# Fitting a two-helix minibinder to NADH-quinone oxidoreductase

The target is an NADH-quinone oxidoreductase sequence from the Terrabacteria group: MTASELIEQIQAQYGGELTEANASSEVEVWVGVPAVDVQKMAQYIVDSWAPVHLSTITGNDRGAHIDIIYHFVADGVSLNLRAAVDKAVDAIDTITPIVPAAIMYEREITDMFGVTISGHPDPRRLVLPEDWPEGDYPLRRDDSGAEEGEEKNG

The starting binder has 68 residues: MEEVIESIRRIFEYNLEQLMEKLRKRLKKLSPDSKERRERLPRLMIFLKIKYERRFLRVIRSLIREDQ

Predicted structure:
Amino acid sequence: MTASELIEQIQAQYGGELTEANASSEVEVWVGVPAVDVQKMAQYIVDSWAPVHLSTITGNDRGAHIDIIYHFVADGVSLNLRAAVDKAVDAIDTITPIVPAAIMYEREITDMFGVTISGHPDPRRLVLPEDWPEGDYPLRRDDSGAEEGEEKNG
Amino acid sequence: MEEVIESIRRIFEYNLEQLMEKLRKRLKKLSPDSKERRERLPRLMIFLKIKYERRFLRVIRSLIREDQ
């Protein structure tokens, strides 16, 4: 299956609900959904392509939101599911009921970014020491990061 | 395959560099005499660097197997 075929199938099923759909190459696909739809999309992915492997989960703090990226591989194609978590909500549902292999990757997301993984079966720190200060997330941007070069007056 | 590897490499390298930079800034703000500055934070930085590098290698190995 090619990236184009994979994108066509996803768009036929979810086209109006996708925030992103892009085949950046013949072997790499990016699809985006609202954070509230992550379980539905993960379920669709694992039901539609077998075998599907979850290679890792990464995060990227964009300032107002944090992107959570689920790096799937399906039939030799990288399928990257991006879900944007609004910092005002700061939460996303676990996909562990659908993809059990996500369990440790999700714990690390909370360690590093402070996003709550709702419904996670074992929401403990994974990487950071137990006595690491609560509220201190090493990969999370503070709001002052967006204002580098000039701090606001106040 | 090489395209996928490169795309994932860029994400991994960016996140690792951001992580190390933020930890270095935190280190500079700590008291020189504190256990956090002298021992705990440097150890965490080493551990995280190794963990991220091993994770990237694991991802690459997975992709190579799928390319068969």

The site spans a sheet carrying target Glu28, Trp30 and Gly59, a helical patch with Glu108 and Met112, and a long loop that includes Val127, Trp132 and Leu139. All structures and outcomes here are computed predictions, untested by experiment.

Each variant makes substitutions in the best binder so far, called the reference.

## Between the sheet and the long loop

Problem: Binder Ile11 rests on target Trp30 and Thr58, while binder Arg26 touches target Trp132 and forms a salt bridge with Asp136. What does Ile11Leu + Arg26Met do?

Solution: It scores far below the reference, with no reliable pose. Altered branching or the lost charge could be responsible.

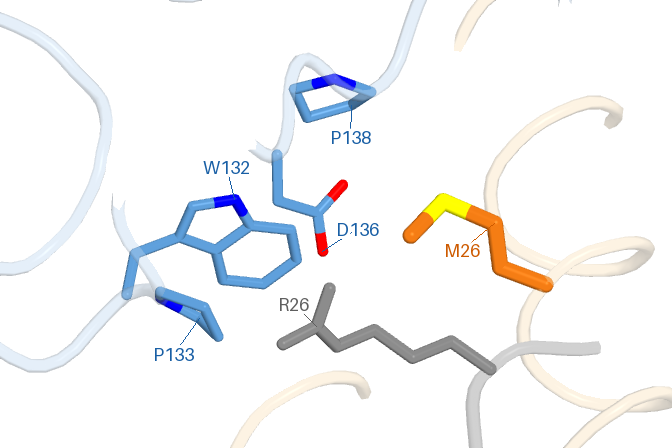
Arg26Met near target Trp132 and Asp136, with the old side chain gray, the new one orange and target residues blue. Dashes in these pictures mark polar contacts in a single prediction; only those that persist from model to model count as bonds in the text.

Problem: Binder Asn15 hydrogen-bonds to the backbone of target Gly59, and binder Arg40 pairs with target Asp131. How does Asn15Ser + Arg40Ser fare?

Solution: The pair scores far below the reference and cannot be placed with confidence. Serine may be too short to reach either partner.

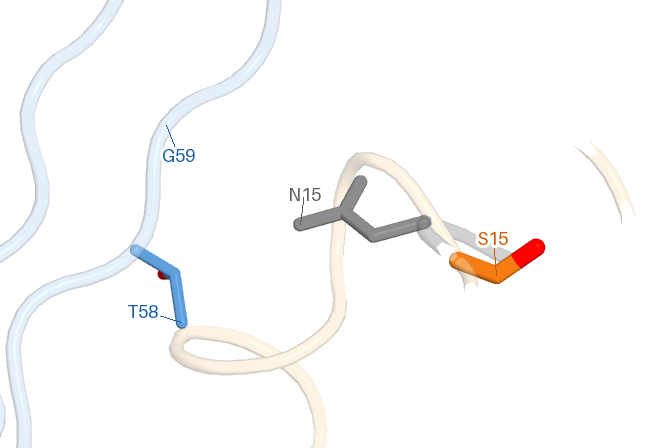
Asn15Ser laid onto the earlier pose, beside target Thr58 and Gly59.

## Around target Val127 and Trp132

Problem: Binder Leu44 lies against target Pro129 and Trp132. What happens with Leu44Ala?

Solution: It scores about level with the reference and is not kept. Alanine still touches Trp132, and the pose shifts, trading loop contacts, including the Asp131 salt bridge, for others mainly on the sheet. These may offset each other.

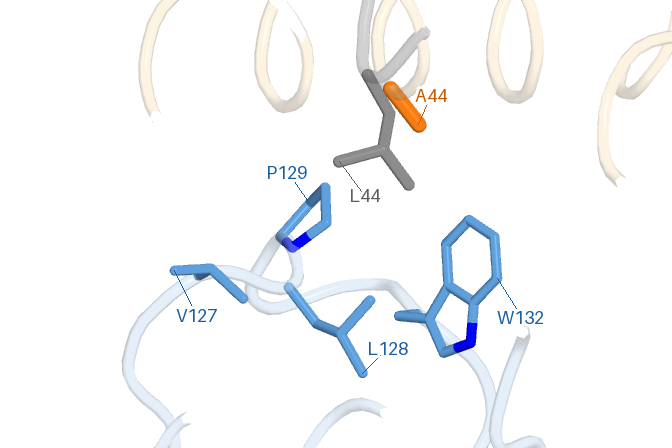
Leu44Ala beside target Pro129 and Trp132.

Problem: One turn along the second helix, binder Leu48 touches target Met112 and Val127. Does Leu48Ile matter?

Solution: The variant roughly ties, so leucine stays. Isoleucine holds only Met112, and binder Tyr52 loses its hydrogen bond to target Glu108. New contacts near the shifted binder's N-terminus may compensate.

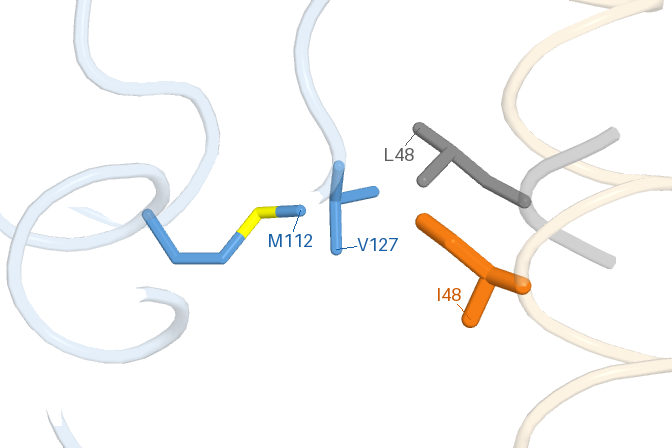
Leu48Ile with target Met112 and Val127.

Problem: Leu44Glu puts a charge where leucine meets target Pro129 and Trp132. What follows?

Solution: This scores below the reference, and its pose is uncertain. A carboxylate probably suits these nonpolar rings poorly, especially near target Asp131.

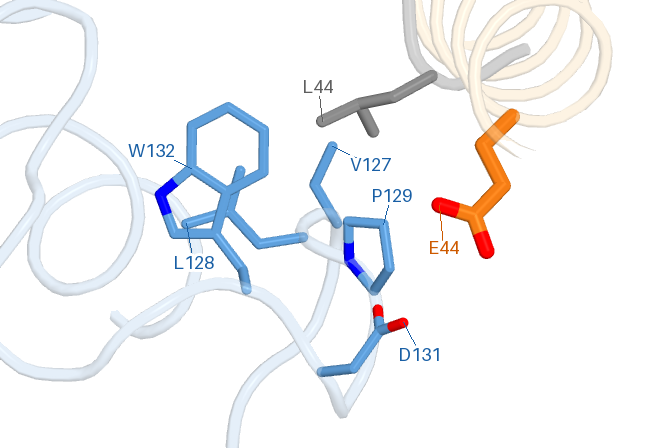
Leu44Glu near target Pro129, Asp131 and Trp132.

Problem: Binder Leu41 also leans on target Trp132. How does Leu41Ile compare?

Solution: It scores about the same, and the reference stands. The pose shifts, but isoleucine retains Trp132, suggesting that either hydrophobic shape serves.

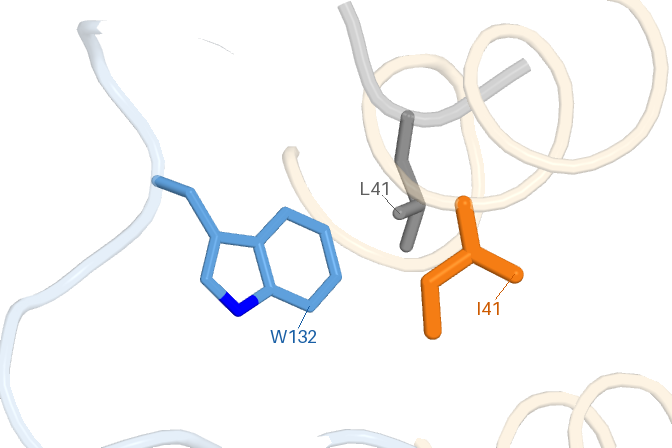
Leu41Ile beside target Trp132.

## Along the target's sheet

Problem: In the binder's N-terminal loop, Val4 touches target Val27. What comes of Val4Gln?

Solution: It scores above the reference and replaces it. Gln4 keeps Val27 and adds a backbone hydrogen bond with target Ser25, while binder Ile8 gains one with target Glu28 and binder Ser7 reaches target Trp30. The benefit may come from better seating of the whole segment.

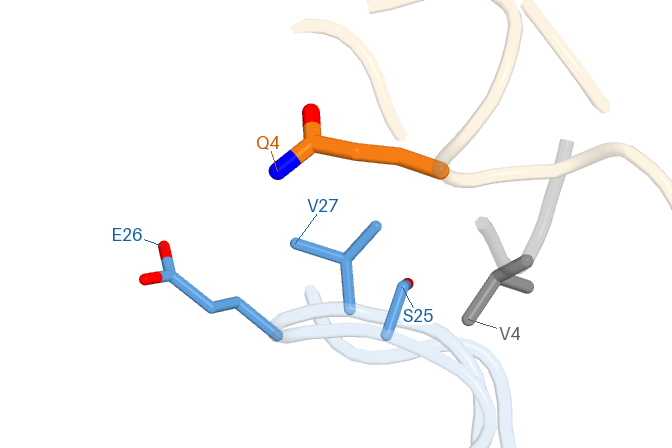
Val4Gln near target Ser25 and Val27, with the old binder laid onto the new pose.

Problem: Binder Ile11 now sits against target Trp30. How does Ile11Met do?

Solution: Methionine scores far below the reference. It touches target Thr58 instead, and binder Ser7 and Ile8 lose sheet contacts, including the backbone bond with target Glu28. Isoleucine's compact, branched shape probably braces this region, which would also fit the earlier leucine variant.

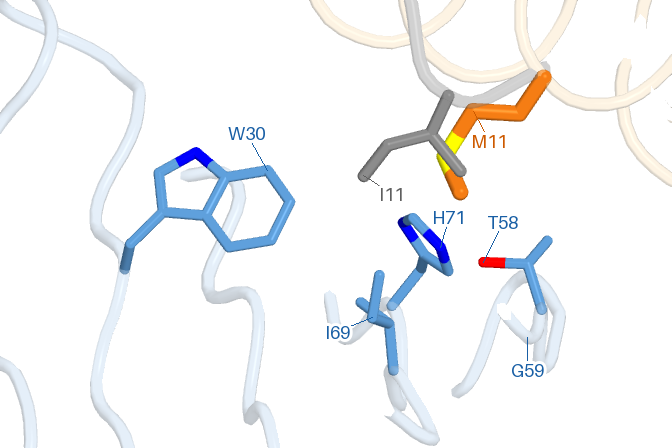
Ile11Met among target Trp30, Thr58 and His71.

## Across both binder helices

Problem: Binder Leu23 touches target Trp132, binder Lys51 meets target Glu108 and Val127, and binder Leu63 covers target Val73, Val77 and Ser78. What about Leu23Glu + Lys51Tyr + Leu63Lys?

Solution: The trio scores far below the reference. The binder adopts a different pose in which none of the three holds a lasting contact. Charging two hydrophobic positions is a plausible cause, though no substitution is isolated.

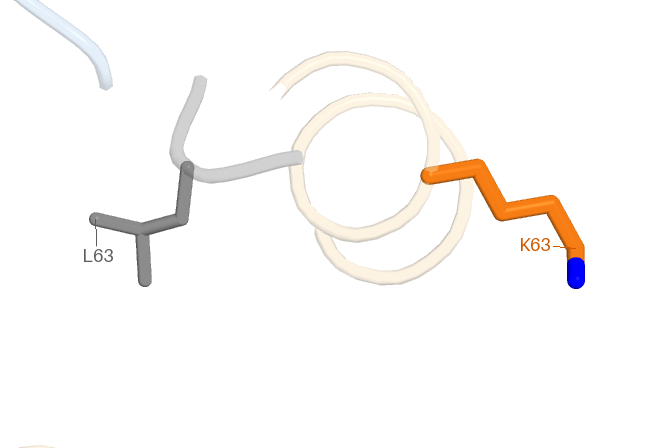
Leu63Lys, with the old binder laid onto the new pose.

Problem: Binder Leu23 contacts target Trp132, binder Leu48 spans target Met112 and Val127, and binder Ser62 hydrogen-bonds to target Ser55 beside Val73. Where does Leu23Asn + Leu48Asn + Ser62Asp land?

Solution: It lands far below the reference, without a dependable pose. Polar amides may be poor replacements for the leucines, and the added charge could contribute too.

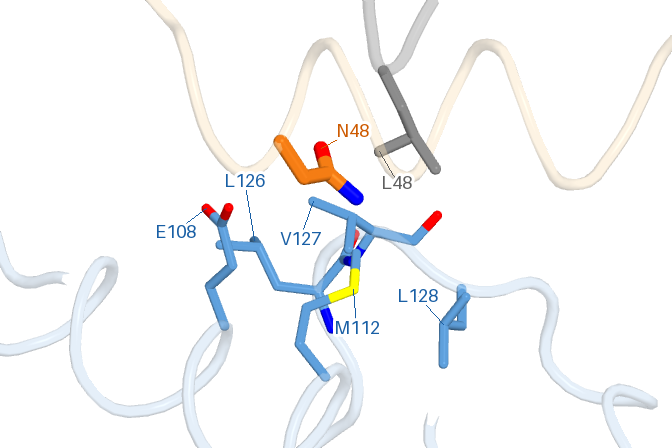
Leu48Asn laid onto the earlier pose, near target Met112 and Val127.

Problem: Binder Ser7 hydrogen-bonds to target Glu28 and touches Trp30, binder Leu19 meets target Pro138, and binder Leu44 now only grazes the long loop. What does Ser7Lys + Leu19Glu + Leu44Met bring?

Solution: The result is far below the reference, with the binder's placement unresolved. The new charges seem likelier causes than the conservative methionine, but their effects cannot be separated.

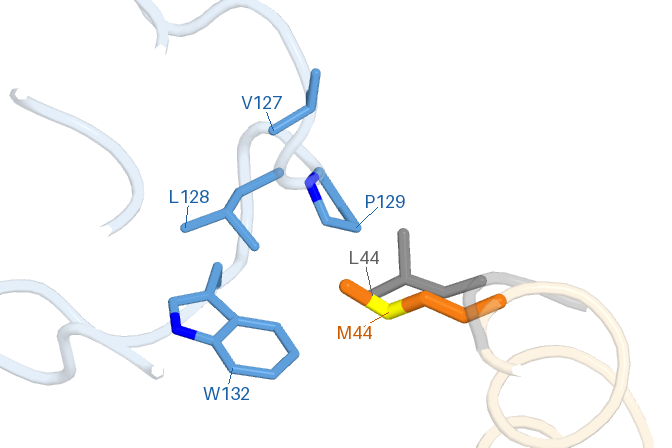
Leu44Met laid onto the earlier pose, near target Pro129 and Trp132.

Problem: Binder Tyr14 brushes target Asn60 and Arg141, binder Lys25 has no regular partner, and binder Leu44 skims the long loop. How does Tyr14Val + Lys25His + Leu44Phe compare?

Solution: It scores about even and is set aside. Val14 and His25 make no persistent contact. Phe44 settles on target Val127, Leu128 and Pro129, but binder Leu48 loses target Met112 and binder Lys51 loses Val127, perhaps cancelling the gain.

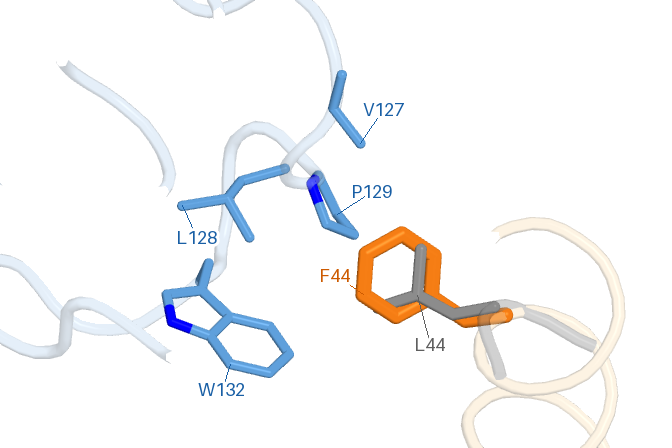
Leu44Phe with target Val127, Leu128 and Pro129.

## The face of the binder's first helix

Problem: Binder Ser7 contacts target Glu28 and Trp30, and binder Gln18 just reaches target Leu139. Binder Lys22 lies on target Pro138, hydrogen-bonding to the backbones of Tyr137 and Arg140. What is the effect of Ser7Thr + Gln18Leu + Lys22Tyr?

Solution: Together they score above the reference, and all are carried forward. Thr7 keeps serine's contacts and adds a backbone hydrogen bond with Glu28. Leu18 nestles against Leu139, and Tyr22 covers target Trp132 and Pro138. Broader nonpolar contact may outweigh lysine's lost bonds, though the credit belongs to the set.

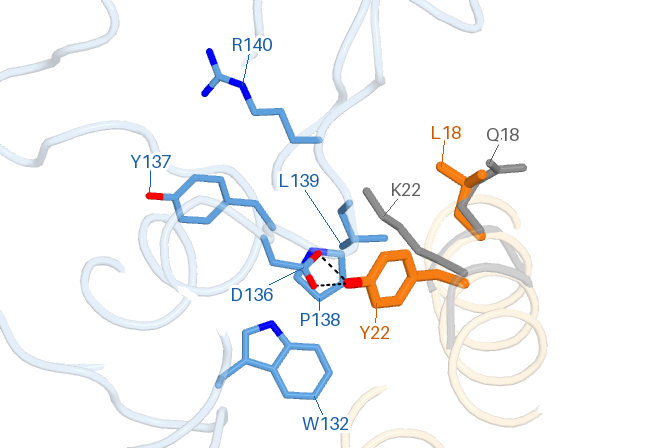
Lys22Tyr + Gln18Leu near target Trp132, Pro138 and Leu139.

Problem: Binder Asn15 still hydrogen-bonds to the backbone of target Gly59. What does Asn15Met change?

Solution: Alone, it scores far below the reference and yields no trustworthy pose. Methionine cannot reproduce the amide's hydrogen bonding, which suggests that this bond anchors the helix.

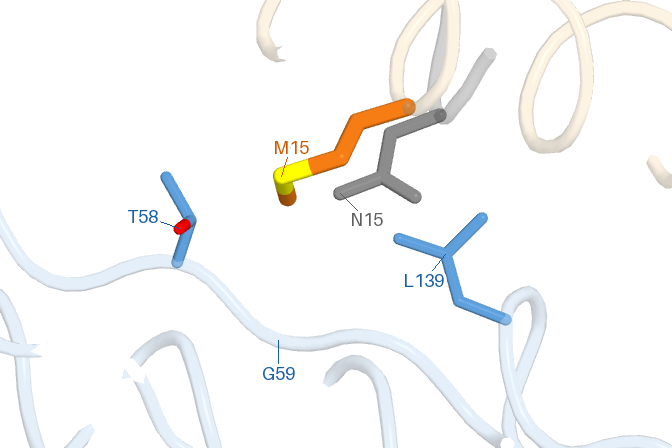
Asn15Met beside target Thr58, Gly59 and Leu139.

Problem: Binder Ile5, Asn15 and Leu41 contact target Glu28, Gly59 and Trp132, respectively. How does Ile5Arg + Asn15Ser + Leu41Arg perform?

Solution: This variant falls far below the reference, with no convincing pose. Losing Asn15 may be enough to explain it, although either arginine could add to the cost.

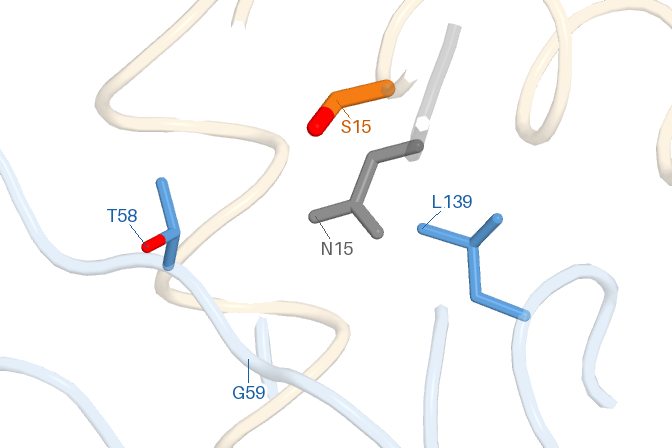
Asn15Ser laid onto the earlier pose, near target Gly59 and Leu139.

## Around target Glu108

Problem: Binder Ile8 touches target Glu28, Trp30 and Asn80, while binder Lys51 forms a salt bridge with target Glu108 and touches Val127. What results from Ile8Val + Lys51Tyr?

Solution: Scoring above the reference, the pair takes its place. Val8 retains the backbone bond with Glu28 and meets target His71. Tyr51 lies across Glu108 and Val127, and binder Tyr52 gains target Met112. Improved packing may make up for the salt bridge, but either substitution could drive the gain.

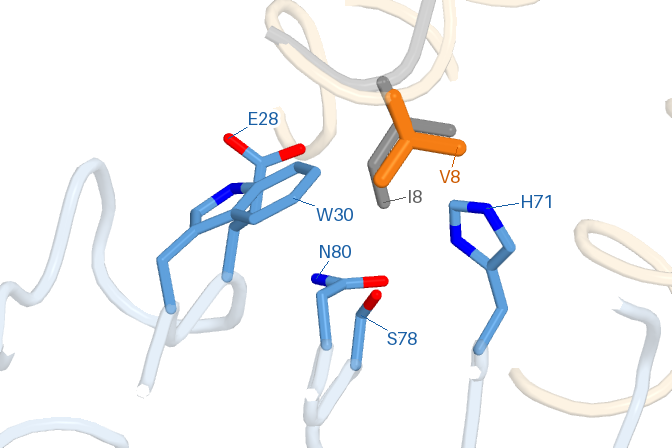
Ile8Val among target Glu28, Trp30 and His71.

Problem: Binder Tyr51 covers target Glu108 and Val127, while binder Tyr52 hydrogen-bonds to Glu108 and touches target Met112. How does Tyr51Lys + Tyr52Arg fare?

Solution: It scores below the reference. Arg52 forms a salt bridge with Glu108 but lacks the Met112 contact, which binder Leu19 also loses, and Lys51 touches only Val127. This patch appears to prefer aromatic coverage to extra positive charge.

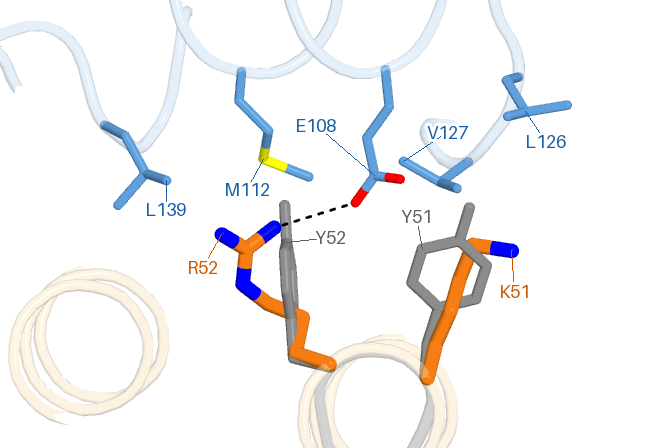
Tyr51Lys + Tyr52Arg near target Glu108, Met112 and Val127.

## The whole interface

The best design carries Val4Gln + Ser7Thr + Ile8Val + Gln18Leu + Lys22Tyr + Lys51Tyr. It scores far above the start and has a confidently predicted interface.

Its sequence is: MEEQIETVRRIFEYNLELLMEYLRKRLKKLSPDSKERRERLPRLMIFLKIYYERRFLRVIRSLIREDQ

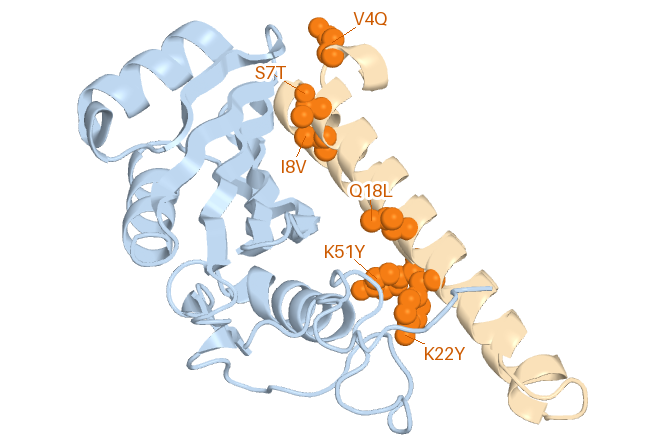
The final complex, with the target pale blue, the binder pale orange and side chains that differ from the start as orange spheres.

On the target's sheet, the predictions most clearly favor binder Ile11 against target Trp30 and the amide of binder Asn15 at target Gly59. They also favor binder Gln4, Thr7 and Val8, which make backbone hydrogen bonds with target Ser25 and Glu28.

Along the long loop and helical patch, they favor nonpolar side chains at binder positions 18, 19, 41 and 48 and tyrosines at 22, 51 and 52, though much of that evidence comes from combined substitutions. Binder position 44 accepts small or large nonpolar residues.

The predictions argue against replacing Ile11 or Asn15, putting charged or polar groups at hydrophobic helix positions, and trading the tyrosines beside target Glu108 for positive charges.